Substitutions in a minibinder against a Cytophagales PIN domain nuclease

The target is a PIN domain nuclease from Cytophagales, a component of a toxin-antitoxin system.

Target sequence: MTYLLDTHTLIWALTDFEKLPINVQQILENKSNAIVVSALSFWEMSIKRSIQKLDLNGADPEDFVLAALKSDFNILPLSYELCSSFHKLSATHHKDPFDRMLIWQALRQKCSLITIDKNIRKYTSEGLQVVW

Starting binder sequence: SQFGINAADIKNYEQAIATFEPLMVSFVMFLIAGGADDEAMTRAYQDEFIALFKLVELKREEEEAEEAKANQ

The two are predicted to dock like this:
């Protein structure tokens, strides 16, 4: 199974693993699972840190890139196909643009999205697979 | 701005999002096409994103405040 982490789950997985639900911890520890992180998450960290809406406790977003790679997470790139098709995500259950593009990436690349966010869970009506 | 965005034209949260998302797409397409070597344009994009996302957050806070007031 391929699991895409949302940005908050990624941060917890790398900084406070024990705070994740037990089932999420088991997913991340199972070597037969492919754990993926979007390039969008690091961009989100950079922008939100710059406007003081995300505290990384003194770490830089590039530190999180290195930690993700050390954890054997695969970083999914953004593609022309993903970008050009994004306009097709018409549902507005969740309005944050980084999360909306992350949802779209999960839908197009058929990943299960690991997220606590209840508004993101509403995208299961659009075919999104959500885990928490 | 050089991206054709005028903050005065953005009246609410929906308009802020509708302005932000196409700029995201534009920047990603720029990077994929090898634009990362153009440091000046990359910085211009990043500065525009920071300014525009501040406006996105401001309009979200204004919308939430108006909703809270309407529920009193």
């Amino acid at each position: 199974m391929t699991y895409l982490l949302d940005t908050h789950t990624l941060i917890w997985a790398l900084t406070d693993f024990e705070k994740l639900p037990i089932n999420v911890q088991q997913i991340l520890e199972n070597k037969s699972n492919a754990i993926v992180v979007s390039a969008l998450s690091f961009w989100e960290m950079s922008i939100k840190r710059s406007i003081q809406k995300l505290d990384l406790n003194g770490a830089d977003p590039e530190d999180f890139v290195l930690a993700a790679l050390k954890s054997d997470f695969n970083i999914l790139p953004l593609s022309y196909e993903l970008c050009s098709s994004f306009h097709k995500l018409s549902a507005t259950h969740h309005k944050d643009p980084f999360d909306r593009m992350l949802i779209w990436q999960a839908l197009r690349q058929k990943c299960s999205l690991i997220t606590i966010d209840k508004n993101i869970r509403k995208y299961t009506s659009e075919g999104l697979q959500v885990v928490w | 701005s050089q991206f054709g965005i005028n903050a005065a034209d953005i009246k609410n949260y929906e308009q802020a999002i509708a302005t932000f998302e196409p700029l995201m797409v534009s920047f990603v397409m720029f990077l994929i096409a090898g634009g990362a070597d153009d440091e000046a344009m990359t910085r211009a994009y990043q500065d525009e994103f920071i300014a525009l996302f501040k406006l996105v957050e401001l309009k979200r806070e204004e919308e939430e405040a108006e909703e809270a007031k309407a529920n009193q």

All structures and outcomes described here are computed predictions, and none has been tested experimentally.

The first step gives the binder serine in place of Tyr13 and isoleucine in place of Val25, first-helix residues that touch target Lys95 and Cys83, respectively. Judged against the starting design, the variant's predicted hold on the target is far looser. No reliable pose emerges, and the effects of the two substitutions cannot be separated.

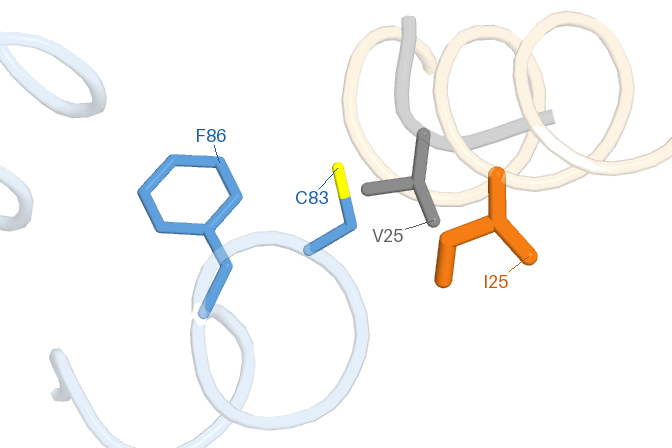
Isoleucine (orange) in place of binder Val25 (gray), overlaid on the earlier pose with target Cys83 and Phe86 (blue). These views use one predicted model apiece and draw its polar contacts as dashes; the description keeps to bonds found in a majority of the models.

The next step puts aspartate in place of Glu14, isoleucine in place of Met29 and valine in place of Phe53. On the target, the glutamate pairs with Lys95, the methionine meets Tyr80 and Cys83, and the second-helix phenylalanine contacts Ile47, Lys48, Ile51, Pro97 and Phe98. Together, the substitutions are predicted to make binding far worse. The new contacts are uncertain, but losing so well connected a ring is a plausible cost.

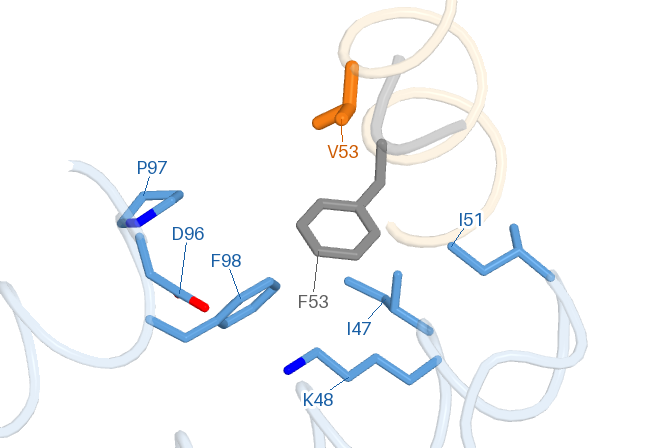
Valine in place of binder Phe53, with target Ile47, Lys48, Ile51 and Phe98.

Arginine in place of Ile17 and tyrosine in place of Glu21 follow. The isoleucine lies against target Lys95 and Pro97, while the glutamate touches target Phe86 and Pro97 and forms a salt bridge with Arg100. In the model, this variant seems to bind far less strongly than the starting design. It has no dependable pose, possibly because of the added bulk or the lost charge pair.

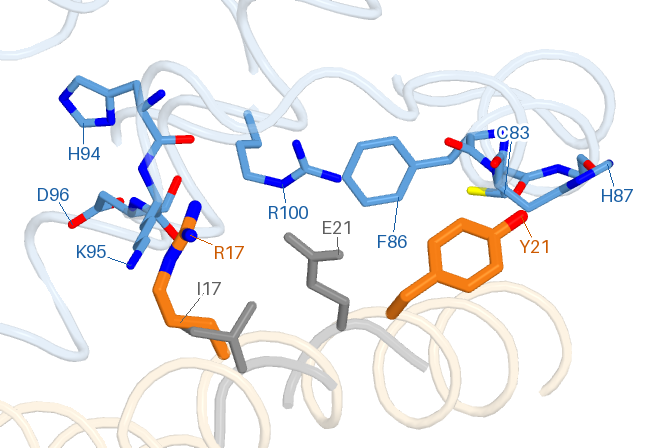
Tyrosine and arginine in place of binder Glu21 and Ile17, overlaid on the earlier pose with target Phe86, Lys95 and Arg100.

The fourth step puts tyrosine in place of both Phe20 and Phe53, binder rings that share target Pro97 and Phe98. Compared with the starting design, the computed hold is far looser. The binder cannot be placed reliably. Burying a hydroxyl without a partner could be costly, though this step does not show at which position.

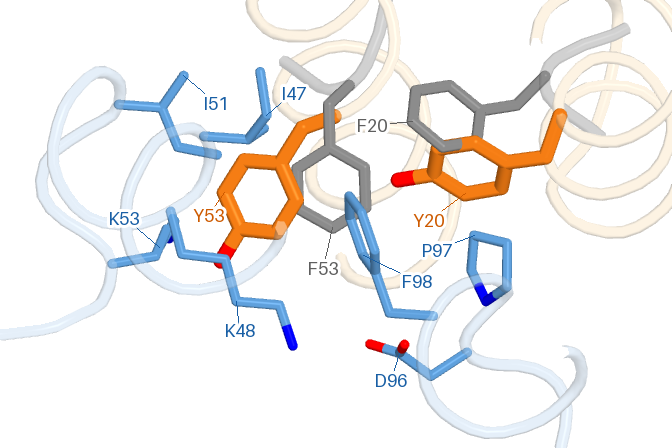
Tyrosines in place of binder Phe20 and Phe53, overlaid on the earlier pose with target Ile47, Pro97 and Phe98.

Tyrosine in place of Ile17 is then combined with alanine in place of Ile32 and leucine in place of Glu61. On the target, the original residues respectively touch Lys95 and Pro97, rest on Ser79 and Tyr80, and pair with Lys53. The combination makes predicted binding far worse. No clear pose results, and crowding, reduced packing and a lost salt bridge are all possible causes.

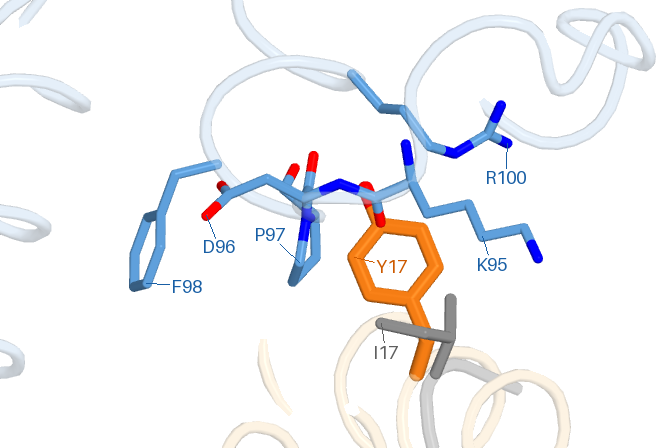
Tyrosine in place of binder Ile17, overlaid on the earlier pose with target Lys95 and Pro97.

The sixth step puts tryptophan in place of both Glu21 and Phe49, and tyrosine in place of Lys54. Their target partners include Arg100, Trp43 and Ile51, respectively. The modelled variant appears to bind far less strongly than the starting design, which remains the best so far. Its placement is unresolved, perhaps because three large rings exceed the available room.

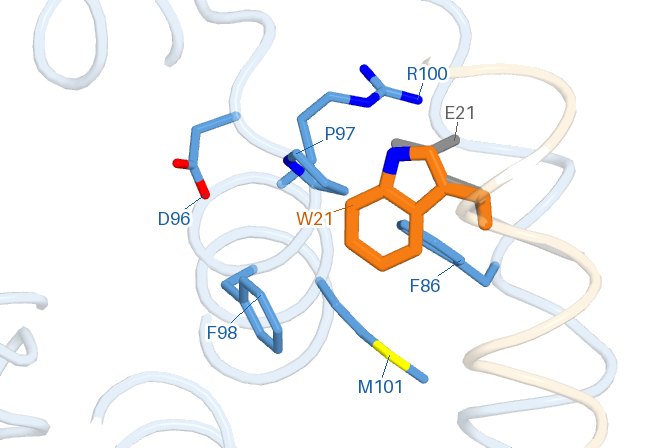
Tryptophan in place of binder Glu21, overlaid on the earlier pose with target Phe86, Pro97 and Arg100.

Next come valine in place of Ile17, which touches target Lys95 and Pro97, and alanine in place of Lys54, which touches target Ile51. Judged against the starting design, the predicted hold is far firmer, and both substitutions are carried forward. Val17 keeps the proline contact, while Ala54 only grazes the isoleucine. Binder Phe49 now reaches target Ile47 and Phe98, and binder Val56 reaches target Pro97, although binder Met24, Phe53 and Glu57 lose target Trp43, Pro97 and Lys53, respectively. The smaller side chains may let the helices settle better, but neither can be credited alone.

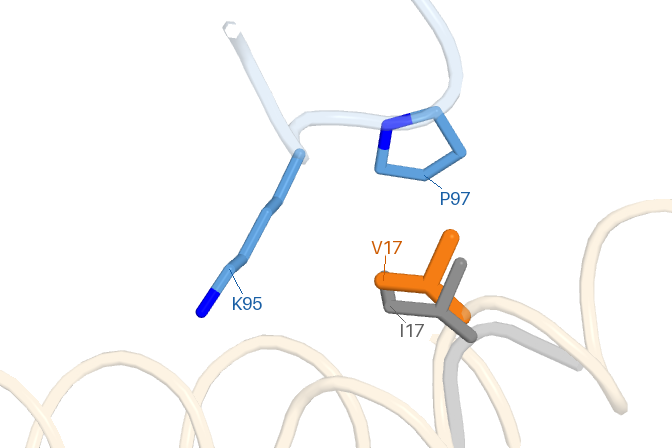
Valine in place of binder Ile17, with target Lys95 and Pro97.

On this background, alanine goes in place of Glu57, which now lies against target Ile51 and near the like-charged Asp96. The substitution is predicted to make the design bind far worse. No trustworthy pose remains. The glutamate's packing may outweigh any repulsion, but the contacts do not fully explain so large a loss.

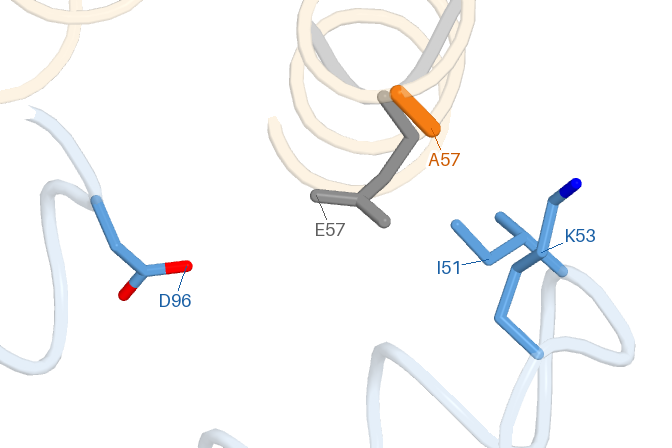
Alanine in place of binder Glu57, overlaid on the earlier pose with target Ile51, Lys53 and Asp96.

The ninth step puts tryptophan in place of Val56, a second-helix residue resting on target Pro97. By prediction, the variant seems to bind far less strongly than the best design so far. Its contacts are uncertain, and the indole is probably too large for a space that suits valine.

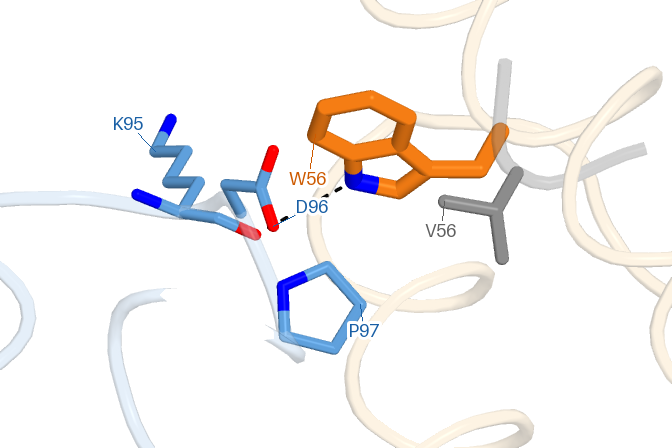
Tryptophan in place of binder Val56, with target Lys95, Asp96 and Pro97.

Arginine is then tried in place of Met24, which sits among target Pro97, Phe98 and Met101. Relative to the best design so far, the modelled hold is far looser. The variant finds no clear pose, consistent with the cost of burying a charge in a hydrophobic patch.

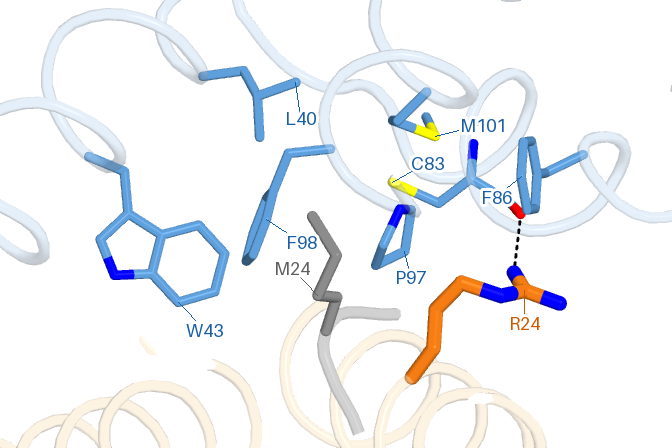
Arginine in place of binder Met24, with target Trp43, Pro97, Phe98 and Met101.

Isoleucine in place of Glu21 and tyrosine in place of Glu57 alter the binder's partners for target Arg100 and Ile51, respectively. The pair makes computed binding far worse. The pose is unreliable. Isoleucine cannot maintain the salt bridge, although the tyrosine may also contribute.

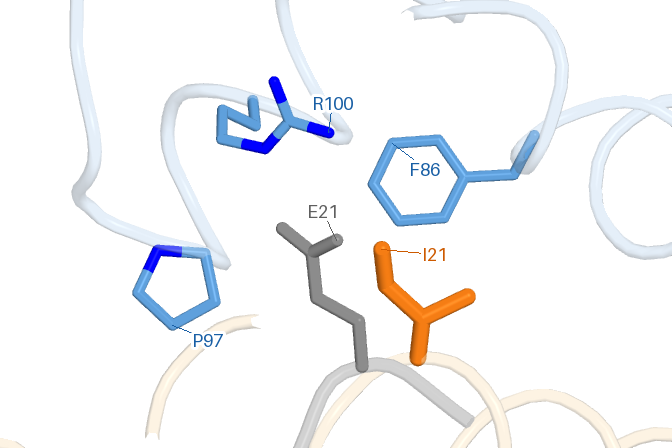
Isoleucine in place of binder Glu21, overlaid on the earlier pose with target Phe86, Pro97 and Arg100.

The twelfth step puts leucine in place of both Met24 and Ile50, and tyrosine in place of Val28. On the target, the methionine meets the patch around Phe98, the isoleucine touches Ile47, and the valine fits against Trp43, Leu78 and Cys83. The variant appears in the model to bind far less strongly than the best design so far. With no dependable pose, crowding by the tyrosine is only one possible explanation.

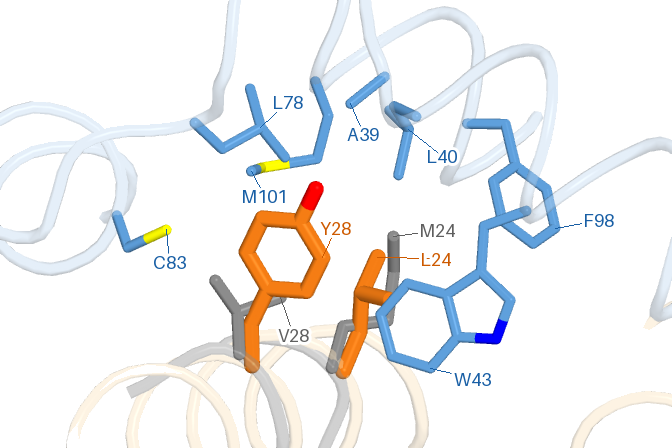
Tyrosine and leucine in place of binder Val28 and Met24, with target Trp43, Leu78, Cys83 and Met101.

Glutamine in place of Glu21 and isoleucine in place of Met24 change two neighbors of target Pro97. Judged against the best design so far, the expected hold is far looser. Placement is again uncertain. Glutamine keeps the glutamate's shape but lacks its charge for target Arg100, and isoleucine is less flexible than methionine, so either could matter.

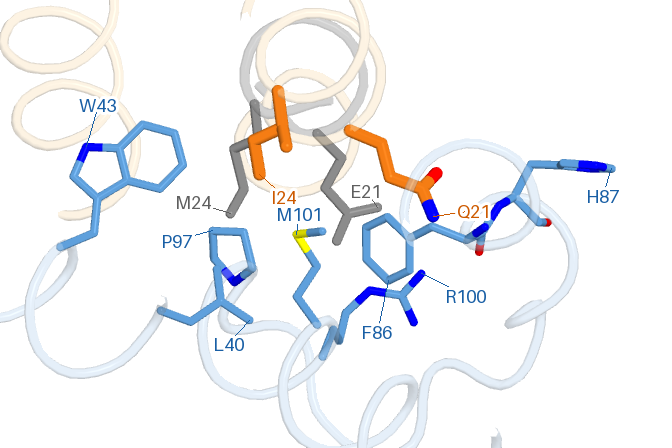
Isoleucine and glutamine in place of binder Met24 and Glu21, overlaid on the earlier pose with target Pro97, Arg100 and Met101.

The next step puts leucine in place of Phe49, which contacts target Trp43, Ile47 and Phe98. The substitution is predicted to make the design bind better, and it is carried forward. Leu49 retains only the tryptophan contact, but binder Phe20, Met24 and Ala54 gain packing against target Ile47, Trp43 and Ile51, respectively. A smaller hydrophobic side chain here probably lets the surrounding interface close more snugly.

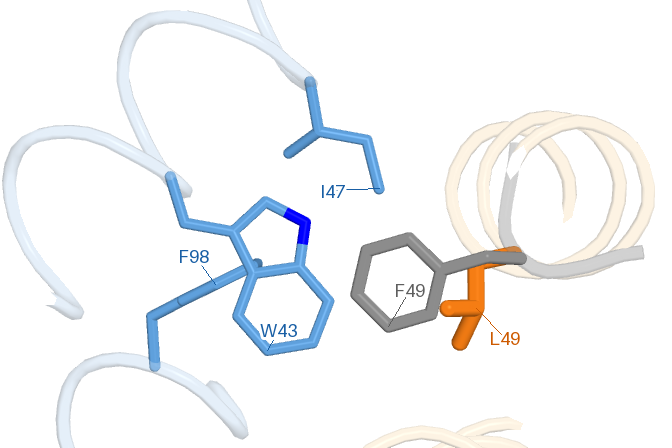
Leucine in place of binder Phe49, with target Trp43, Ile47 and Phe98.

Valine in place of Phe53 is now tested alone, where the ring touches target Ile47, Lys48, Ile51 and Phe98. The modelled variant seems to bind far less strongly than the best design so far. Valine keeps these contacts except Lys48. Binder Phe20 also loses target Ile47, and binder Glu57 shifts from target Ile51 to Lys53. The short side chain likely underfills the site and unsettles its neighbors.

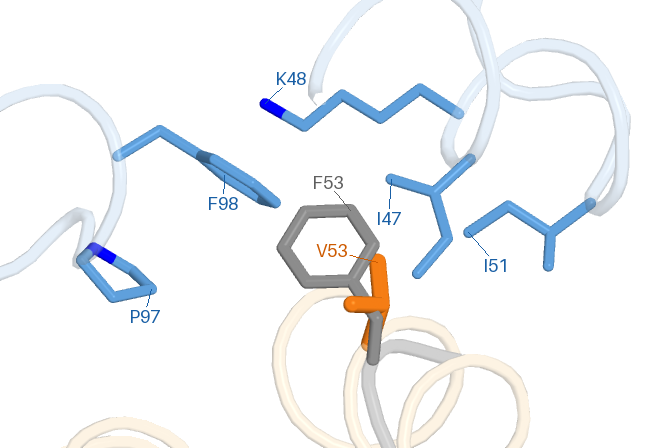
Valine in place of binder Phe53, with target Ile47, Lys48, Ile51 and Phe98.

Lysine in place of Glu61 and leucine in place of Glu63 change second-helix residues that form salt bridges with target Lys53 and Lys95, respectively. Compared with the best design so far, the predicted hold is far looser. No reliable pose is found. Removing both acids and setting a positive charge beside a target lysine probably spoils the electrostatic match.

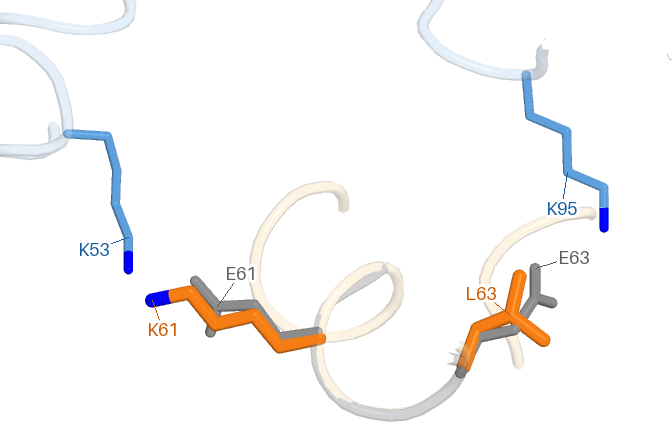
Lysine and leucine in place of binder Glu61 and Glu63, overlaid on the earlier pose with target Lys53 and Lys95.

Leucine then goes in place of Phe20, which lies against target Ile47, Pro97 and Phe98. This makes predicted binding far worse. Leu20 reaches only the proline, binder Phe53 loses target Lys48 and Ile51, and binder Glu57 again moves from target Ile51 to Lys53. The ring at position 20 thus appears to support the second helix's packing as well as its own.

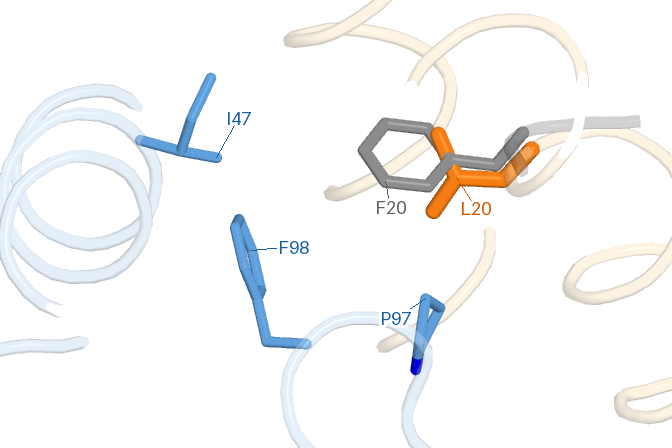
Leucine in place of binder Phe20, with target Ile47, Pro97 and Phe98.

The eighteenth step combines aspartate in place of Glu14, asparagine in place of Asp38 and tyrosine in place of Phe53. At this stage neither Glu14 nor the binder's loop residue Asp38 touches the target consistently, while the ring meets target Ile47, Lys48, Ile51 and Phe98. In the model, the variant seems to bind more strongly than the best design so far, and all three substitutions are kept. Asp14 forms a salt bridge with target Lys95, and Asn38 still makes no lasting contact. Tyr53 preserves the ring's packing and adds a hydrogen bond to target Asp96, while binder Ile50 gains target Ile47. Either new polar interaction could explain the gain.

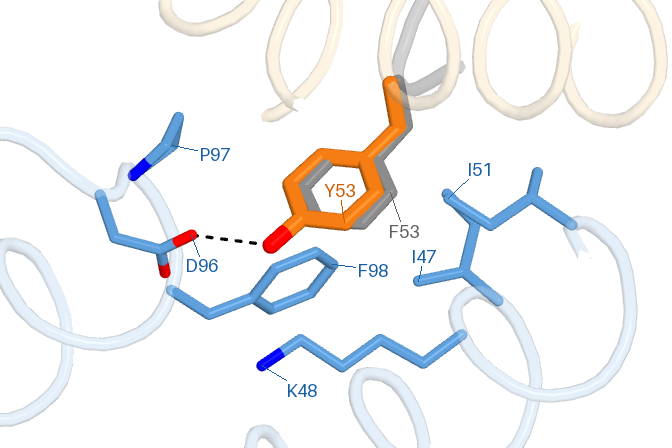
Tyrosine in place of binder Phe53, with target Ile47, Ile51, Asp96 and Phe98.

Tyrosine in place of Phe20 is next paired with methionine in place of Val28. The phenylalanine touches target Ile47, Pro97 and Phe98, and the valine touches target Trp43, Leu78 and Cys83. Judged against the best design so far, the computed hold is looser, and neither substitution is kept. Met28 retains the valine's partners, whereas Tyr20 loses target Ile47. A poorly tolerated hydroxyl at position 20 would also fit the fourth step, although neither step isolates it.

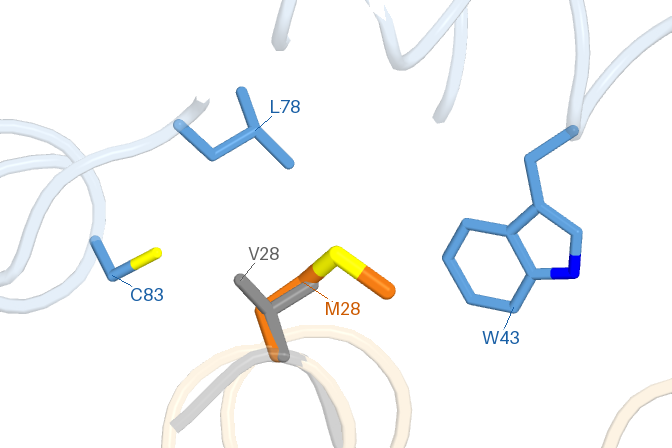
Methionine in place of binder Val28, with target Trp43, Leu78 and Cys83.

The best design overall comes from the eighteenth step and carries Asp14, Val17, Asn38, Leu49, Tyr53 and Ala54. Its interface is modelled with confidence, and it is predicted to bind far better than the starting design.

Final binder sequence: SQFGINAADIKNYDQAVATFEPLMVSFVMFLIAGGADNEAMTRAYQDELIALYALVELKREEEEAEEAKANQ

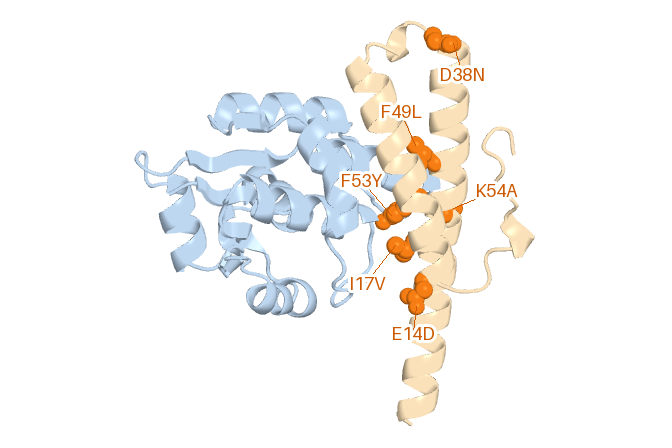
The final complex, with the target in pale blue, the binder in pale orange and side chains that differ from the start as orange spheres.

The predictions favor a binder whose two helices cover the hydrophobic surface around target Trp43, Ile47, Pro97 and Phe98. The binder's core contacts come from phenylalanine at 20, methionine at 24 and an aromatic ring at 53, where tyrosine can also bond to target Asp96. Binder Val25, Val28, Met29 and Ile32 extend the packing toward target Tyr80 and Cys83. Modest side chains suit the neighboring binder positions: leucine at 49, valine at 56 and, as a pair, valine at 17 and alanine at 54.

Around this core, the predictions favor acidic binder residues facing the target's positive charges, at 21 for Arg100, at 14 and 63 for Lys95, and at 61 for Lys53, although that evidence comes from combined substitutions. They also favor keeping binder Glu57. The changes to avoid are shrinking the rings at 20 and 53, placing arginine at 24, introducing a large ring at 56 and, less certainly, adding bulk at 17 or 28 or a hydroxyl at 20.